# Nanobody design against a Bosea winged helix-turn-helix transcriptional regulator

Target sequence: MKTEDMLIGALLRVPAQAIQRRLIKELNAAGFDELRLPHMAVLQFPGPDKVRPGTLAERAGVSKQAINQLLRSLEGFGYIVRSDVQGEGGARLIHFTERGHAAFSKMVDVLRDIEREWSTELGPERFAQLKALLFLVWDSPLAR

Starting nanobody, numbered sequentially rather than by an antibody scheme: EVQLVESGGGLVQAGGSLRLSCVASGITLGGFPIAWYRQPPGNERDWVATIWRRDTDYADSVKGRFTVSRDNAKNTLYLQMNSLEPEDTATYYCWDQLNRIWGQGTLVTVSS

Computed backbone of the complex, before any changes:
């Protein structure tokens, strides 16, 4: 199969989905057994700490209702809490619990492991080039 | 080693403006969320604002008055504070969520 026969959307989607499955697997193995793939809509880097639900919904490309269902699930499992501060006219902020911080810290460690694995597989020069090209798109009009 | 250094604090009269800076070293700003917190005298640190990519969030007490922004060329985060009130008096800190690093803080005093 030649690269010119592939569309960029699939080339990005398949590796991204593999990363998310790996994150859940490693988090479950580390003792965070409640976490499932849909929770990644909330937990995906940079995570929900000090973020409002509307921002999370926008980030994940889903409805506010869908995000709130996931937030209630994560709150029930003890990963997050809502802000205790009552502000006039403001939505409650999401805060990590100690368990939530631990899970997120583990997730970051796994992401770093994945990058080392990709660097080994592709070679460090090619991996660095891949990251550099993705970075040009990441915070550009192309990614809006 | 990741370091965050805040500056730009000082004494300002109520209604005035001030711009704080947070210079990062050991990491490139923009690839992770970075936040401003403040600690009023005798109180705990309170969240002020966070920036991640194009997303910004603000505490209700400062929304509309404070603006967070980033200058990639200088690896610097800014907090523009307008319409300052005596209640804004605090030591202001940068917080790097990824590395869990605080800056040393810069004092803002708002006189009535």
């Amino acid at each position: 199969m030649k690269t010119e026969d592939m569309l960029i959307g699939a080339l990005l989607r398949v590796p991204a989905q593999a990363i998310q499955r790996r994150l859940i697997k490693e988090l479950n193995a580390a003792g965070f057994d409640e976490l499932r793939l849909p929770h990644m809509a909330v937990l995906q880097f940079p995570g929900p700490d000090k973020v409002r639900p509307g921002t999370l919904a926008e980030r994940a490309g889903v409805s506010k209702q869908a995000i709130n269902q996931l937030l209630r699930s994560l709150e029930g499992f003890g990963y997050i809490v809502r802000s205790d501060v009552q502000g006039e006219g403001g939505a409650r902020l999401i805060h990590f619990t100690e368990r939530g911080h631990a899970a997120f810290s583990k997730m970051v460690d796994v992401l770093r492991d994945i990058e080392r694995e990709w660097s080994t597989e592709l070679g460090p020069e090619r991996f660095a080039q891949l990251k550099a090209l993705l970075f040009l798109v990441w915070d550009s009009p192309l990614a809006r | 080693e990741v370091q965050l250094v805040e500056s730009g604090g000082g004494l300002v009269q109520a209604g005035g403006s001030l711009r704080l800076s947070c210079v990062a070293s050991g990491i490139t700003l923009g690839g992770f969320p970075i936040a401003w917190y403040r600690q009023p005298p005798g109180n705990e640190r309170d969240w002020v604002a966070t920036i991640w990519r194009r997303d910004t969030d603000y505490a209700d007490s400062v929304k509309g008055r404070f603006t967070v922004s980033r200058d990639n060329a200088k690896n610097t985060l800014y907090l523009q504070m307008n319409s300052l009130e005596p209640e804004d008096t605090a030591t202001y800190y940068c917080w790097d969520q990824l590395n869990r690093i605080w800056g040393q803080g810069t004092l803002v005093t708002v006189s009535s």

All structures and binding effects here are computed predictions, not experimental results.

## 1. R53N and L98F

Together, R53N and L98F are predicted to diminish binding relative to the starting design, which remains the running best. Originally, CDR2 Arg53 lies against target Trp138 and hydrogen-bonds to its backbone, while CDR3 Leu98 meets target Phe45 and Val108. The mutant cannot be placed reliably, so neither mutation can be singled out.

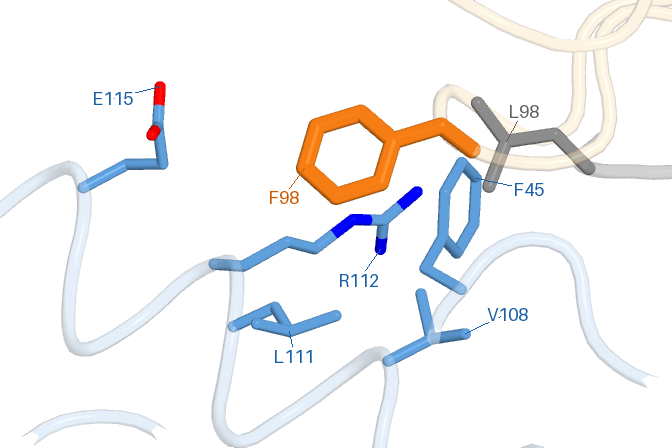
L98F near target Phe45, Val108 and Arg112, with the old side chain gray, the new one orange and target residues blue. These views use one predicted model apiece and draw its polar contacts as dashes; some don't hold up in repeat predictions, and the text doesn't count them.

## 2. G31Y and L98F

With G31Y and L98F, the modelled interface improves, and this mutant becomes the running best. CDR1 Gly31 only grazes the target, whereas Tyr31 rests against target Phe45, Phe135 and Trp138. Binder Phe98 keeps the leucine's partners, and binder Gly30 gains a backbone hydrogen bond to target Trp138. Better coverage of this aromatic surface probably helps, though the mutations' contributions cannot be separated.

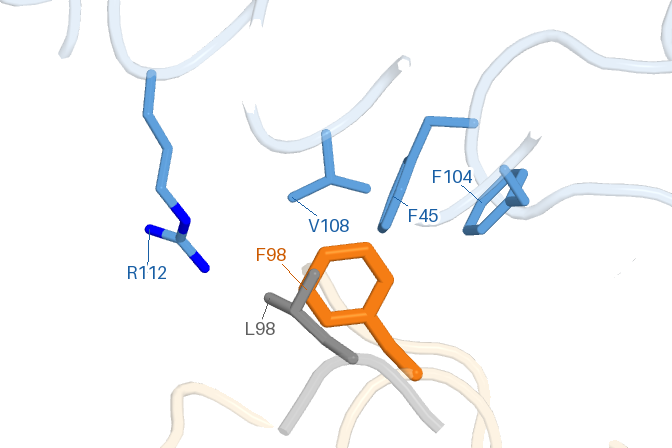
L98F beside target Phe45, Phe104, Val108 and Arg112.

## 3. G30A and Y31S

G30A with Y31S is predicted to destabilize the complex, and both are dropped. In CDR1, Ala30 loses the backbone hydrogen bond to target Trp138, Ser31 merely brushes target Phe45, and Thr28 leaves target Phe135. Serine seems too small to reproduce the tyrosine's packing.

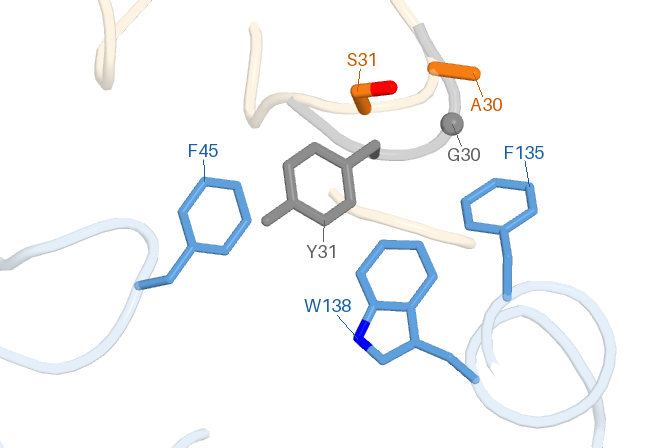
Y31S and G30A with target Phe45, Phe135 and Trp138.

## 4. Y31L and F98E

Under Y31L and F98E, the modelled interface deteriorates sharply, so the running best stands. No dependable binding geometry emerges. The binder gives up rings that both touch target Phe45, and glutamate's charge is probably ill suited to the nonpolar patch around target Val108.

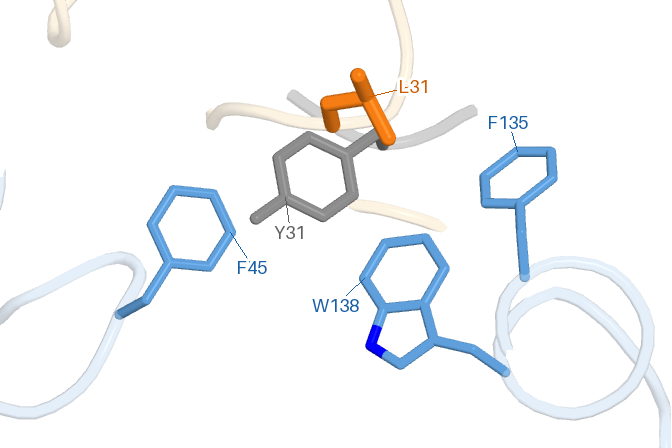
Y31L beside target Phe45, Phe135 and Trp138.

## 5. G30H

G30H leaves predicted binding essentially unchanged and is not kept. CDR1 His30 trades glycine's backbone hydrogen bond to target Trp138 for packing against target Phe135 and Asp139, with a hydrogen bond to the latter. Binder Arg54 meanwhile loses its salt bridge to that aspartate, so gains and losses may cancel.

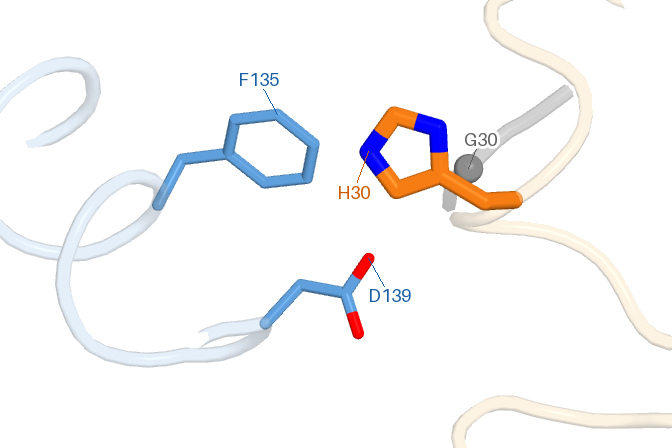
G30H next to target Phe135 and Asp139.

## 6. W52M and R100H

The W52M and R100H mutant is predicted to diminish binding greatly and is set aside. Its placement is uncertain. In the running best, CDR2 Trp52 spans target Phe45, Pro46, Arg59 and Trp138, while CDR3 Arg100 has no lasting target contact. Losing the broad indole ring is the likelier cause, although it is not tested alone.

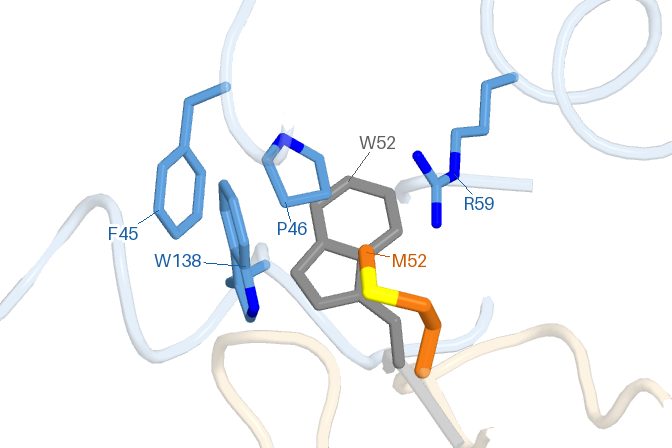
W52M, overlaid on the earlier design's pose, with target Phe45, Pro46, Arg59 and Trp138.

## 7. D55T

D55T is predicted to boost binding and joins the running best. In CDR2, Asp55 skims target Arg59, and its replacement similarly skims target Glu58. Framework Trp47 gains packing against target Arg52, but the faint contacts at the mutated position do not clearly explain the result.

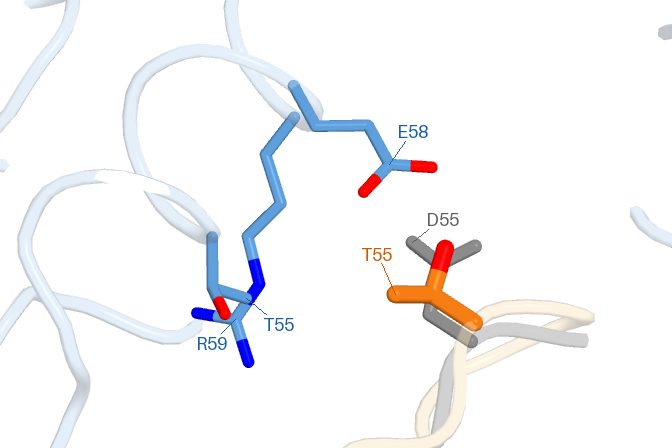
Binder mutation D55T near target Thr55, Glu58 and Arg59.

## 8. Q97K

With Q97K, the modelled interface deteriorates, so the running best keeps glutamine. CDR3 Gln97 hydrogen-bonds to the backbone of target Asp49, which the lysine hardly reaches. Binder Phe98 also loses contact with target Phe104. New packing between binder Thr55 and target Thr55 apparently does not compensate.

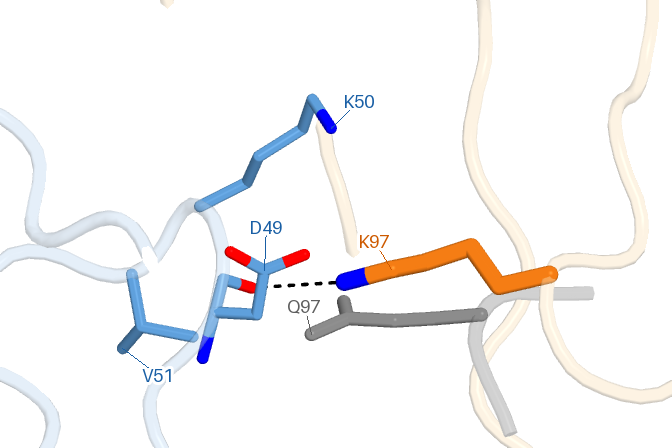
Q97K alongside target Asp49, Lys50 and Val51.

## 9. R54G and F98M

Combining R54G and F98M is predicted to destabilize the complex severely, and neither is kept. CDR2 Arg54 forms a salt bridge with target Asp139, hydrogen-bonds to its backbone and lies against target Ser140 and Arg144. Glycine does none of this. Binder Met98 retains target Phe45 but loses Phe104 and Val108.

The nanobody also shifts, gaining contacts with target Phe45, Pro46 and Lys50 but breaking others made by its own Thr28, Gly30 and Tyr31.

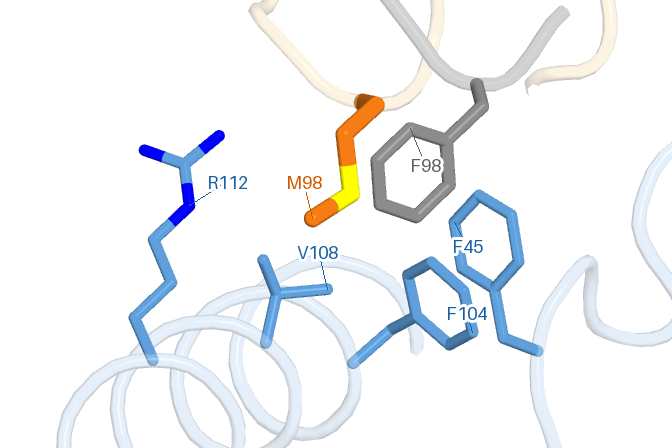
F98M with target Phe45, Phe104, Val108 and Arg112.

## 10. W52F and R53F

W52F plus R53F is predicted to diminish binding steeply, leaving the running best in place. The mutant has no trustworthy pose. Phenylalanine is smaller than binder Trp52, and its side chain cannot replace the hydrogen bonds from binder Arg53 to the backbone of target Trp138 and Ala143. Either difference could matter.

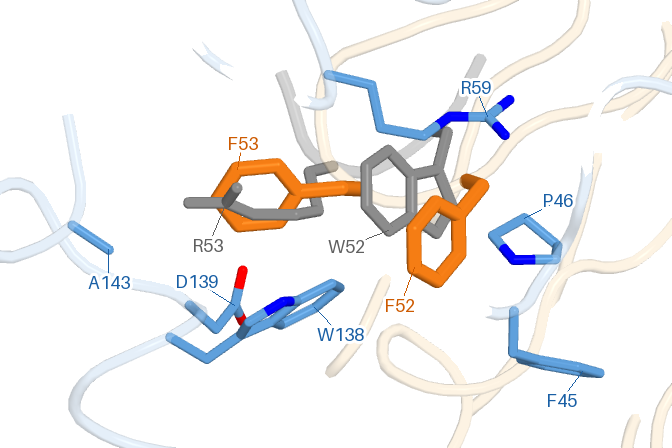
W52F and R53F near target Phe45, Pro46, Arg59, Trp138 and Ala143.

## 11. R54H and F98M

When R54H accompanies F98M, the modelled interface deteriorates, and the pair is discarded. Binder His54 touches target Arg144 but no longer bonds to Asp139. In CDR3, Met98 loses target Val108, and Gln97 loses its hydrogen bond to target Asp49. The penalty is milder than in mutant 9, suggesting that histidine preserves more of arginine's role than glycine does.

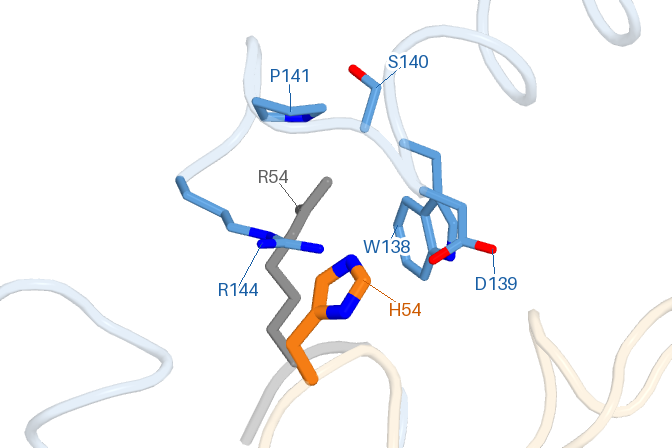
R54H beside target Trp138, Asp139, Ser140 and Arg144.

## 12. Y31G and P33D

After Y31G and P33D, the predicted stability of the complex is about the same, and the running best stays. In CDR1, Gly31 gives up the tyrosine's aromatic packing, while Asp33 keeps proline's contact with target Pro46 and adds Phe45.

The binder moves, losing hydrogen bonds to target Trp138 and Asp139 as its Thr55 settles against target Thr55 and Glu58. The new contacts may offset the missing ring.

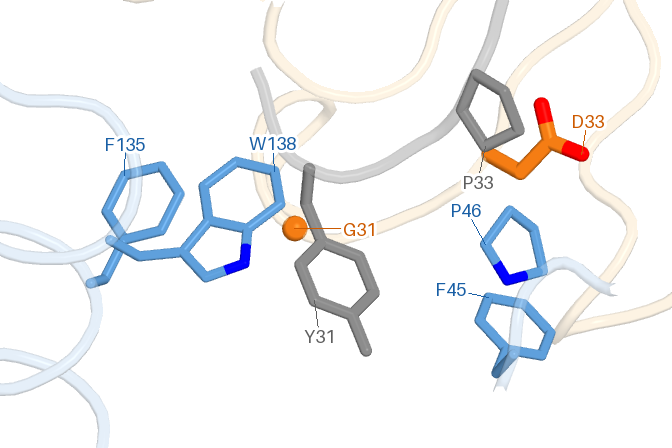
Y31G and P33D with target Phe45, Pro46, Phe135 and Trp138.

## 13. W52F and R54G

Pairing W52F with R54G is predicted to destabilize the complex greatly, so neither is carried forward. Binder Phe52 still meets target Pro46 and Trp138 but misses Phe45 and Arg59. Binder Gly54 again forfeits the salt bridge to target Asp139. CDR2 thus loses both packing and charge pairing, which plausibly explains the large effect.

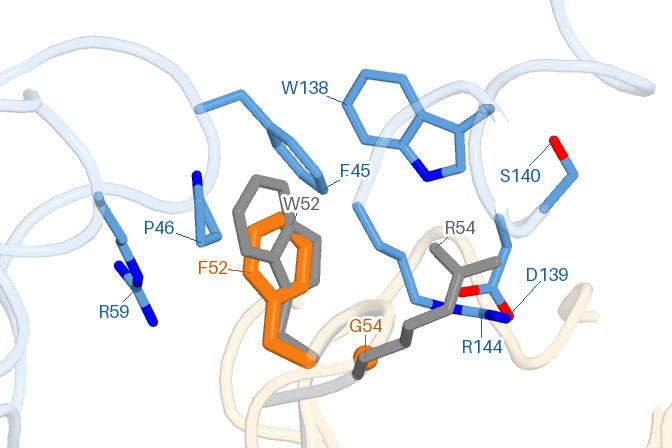
W52F and R54G near target Phe45, Pro46, Arg59, Trp138 and Asp139.

## 14. Y31L and F98S

Y31L and F98S are together predicted to diminish binding drastically and are rejected. The mutant cannot be positioned with confidence. As in mutant 4, the binder loses both rings, and small, polar serine is unlikely to cover target Phe45, Phe104 and Val108.

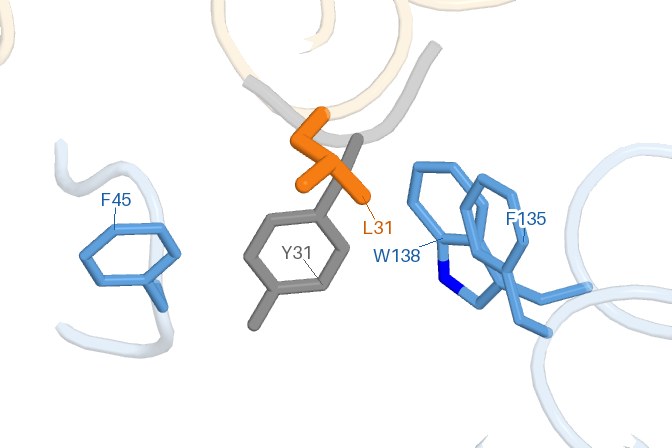
Y31L shown with target Phe45, Phe135 and Trp138.

## 15. P33E and Q97K

P33E with Q97K is predicted to stabilize the complex greatly, and both enter the running best. CDR1 Glu33 keeps proline's packing against target Pro46 and adds a salt bridge to target Arg59. Where binder Gln97 bonds only to the backbone of target Asp49, Lys97 also reaches the backbone of target Pro46 and Gly47. Binder Asp46 and Thr55 gain packing against target Glu88 and Glu58, respectively.

Only P33E separates this design from mutant 8. The glutamate may ease repulsion between binder Lys97 and nearby target Arg59, letting the lysine engage the loop. P33E is not tested without Q97K, so this cooperation remains an inference.

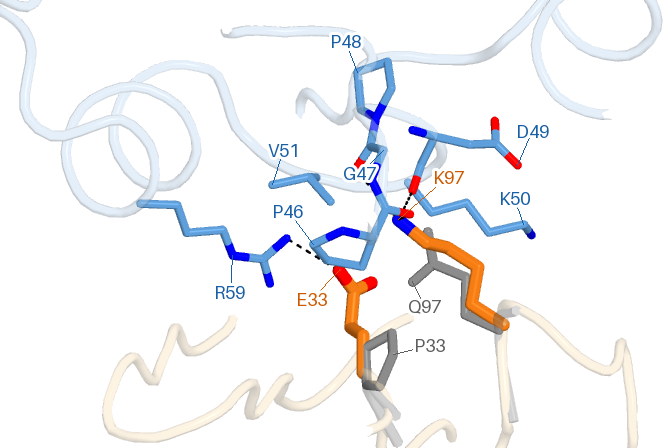
Q97K and P33E beside target Pro46, Gly47, Asp49 and Arg59.

## 16. Y58K

With Y58K, the modelled interface holds steady, and the tyrosine is retained. Both residues at this CDR2 position hydrogen-bond to target Arg52 through their backbone, which probably explains the tolerance.

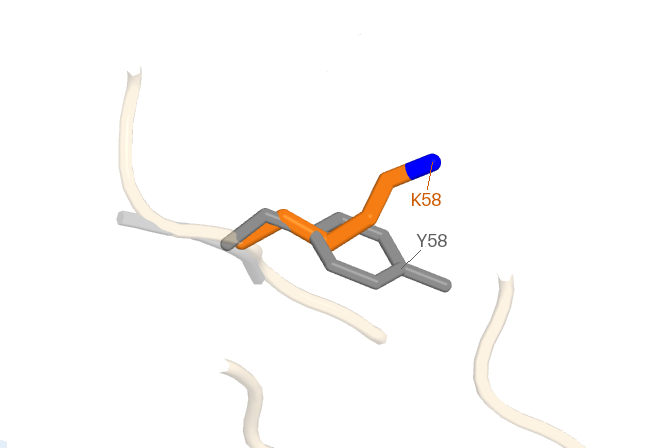
Y58K, with no target residue near enough to draw.

## 17. Y31R and Y58F

The Y31R and Y58F mutant is predicted to diminish binding and is not adopted. Binder Arg31 keeps target Phe135 but loses Phe45 and Trp138, and binder Thr28 and Gly30 lose their contacts too. Binder Phe58 preserves the backbone hydrogen bond to target Arg52, making CDR1 the likelier source of the decline.

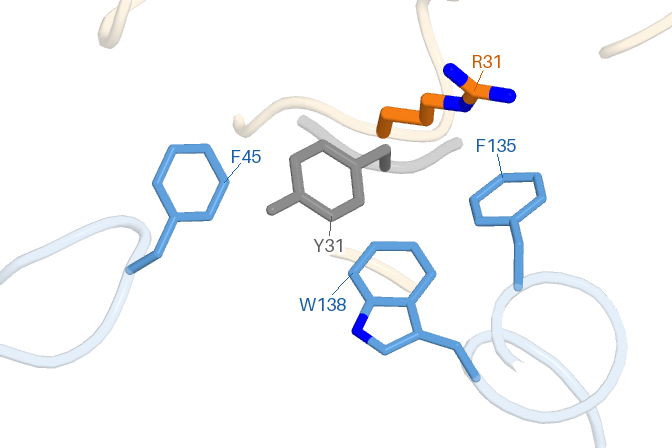
Y31R next to target Phe45, Phe135 and Trp138.

## The final design and what the predictions favor

Mutant 15 is the overall best. It carries G31Y, P33E, D55T, Q97K and L98F, has a confidently modelled interface, and is predicted to bind far better than the starting nanobody.

Final sequence: EVQLVESGGGLVQAGGSLRLSCVASGITLGYFEIAWYRQPPGNERDWVATIWRRTTDYADSVKGRFTVSRDNAKNTLYLQMNSLEPEDTATYYCWDKFNRIWGQGTLVTVSS

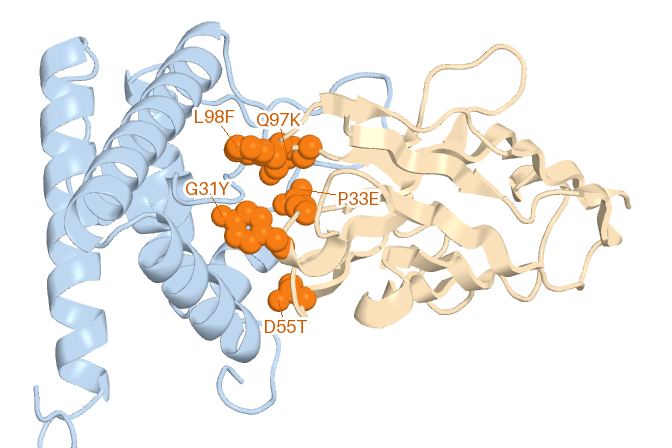
The whole final complex, with the target pale blue, the binder pale orange and side chains that differ from the start as orange spheres.

The predictions favor large aromatic side chains on the target's nonpolar surface. Binder Tyr31, Trp52 and Phe98 share target Phe45 and between them reach target Phe104, Val108, Phe135 and Trp138.

Around that core, they favor matched polar groups: binder Arg53 at the backbone of target Trp138 and Ala143, binder Arg54 opposite target Asp139, and binder Glu33 at target Arg59 together with binder Lys97 at the target's Pro46–Asp49 loop. Binder Asp57 and Asp60 pair with target Arg52, but are never varied. Threonine is preferred to aspartate at binder position 55, while position 58 tolerates lysine.

The predictions argue against introducing binder Lys97 without its acidic partner. On the evidence of paired mutations only, they also discourage shrinking binder Trp52 or Arg54, placing a polar or flexible side chain at position 98, and replacing Tyr31 without compensating contacts.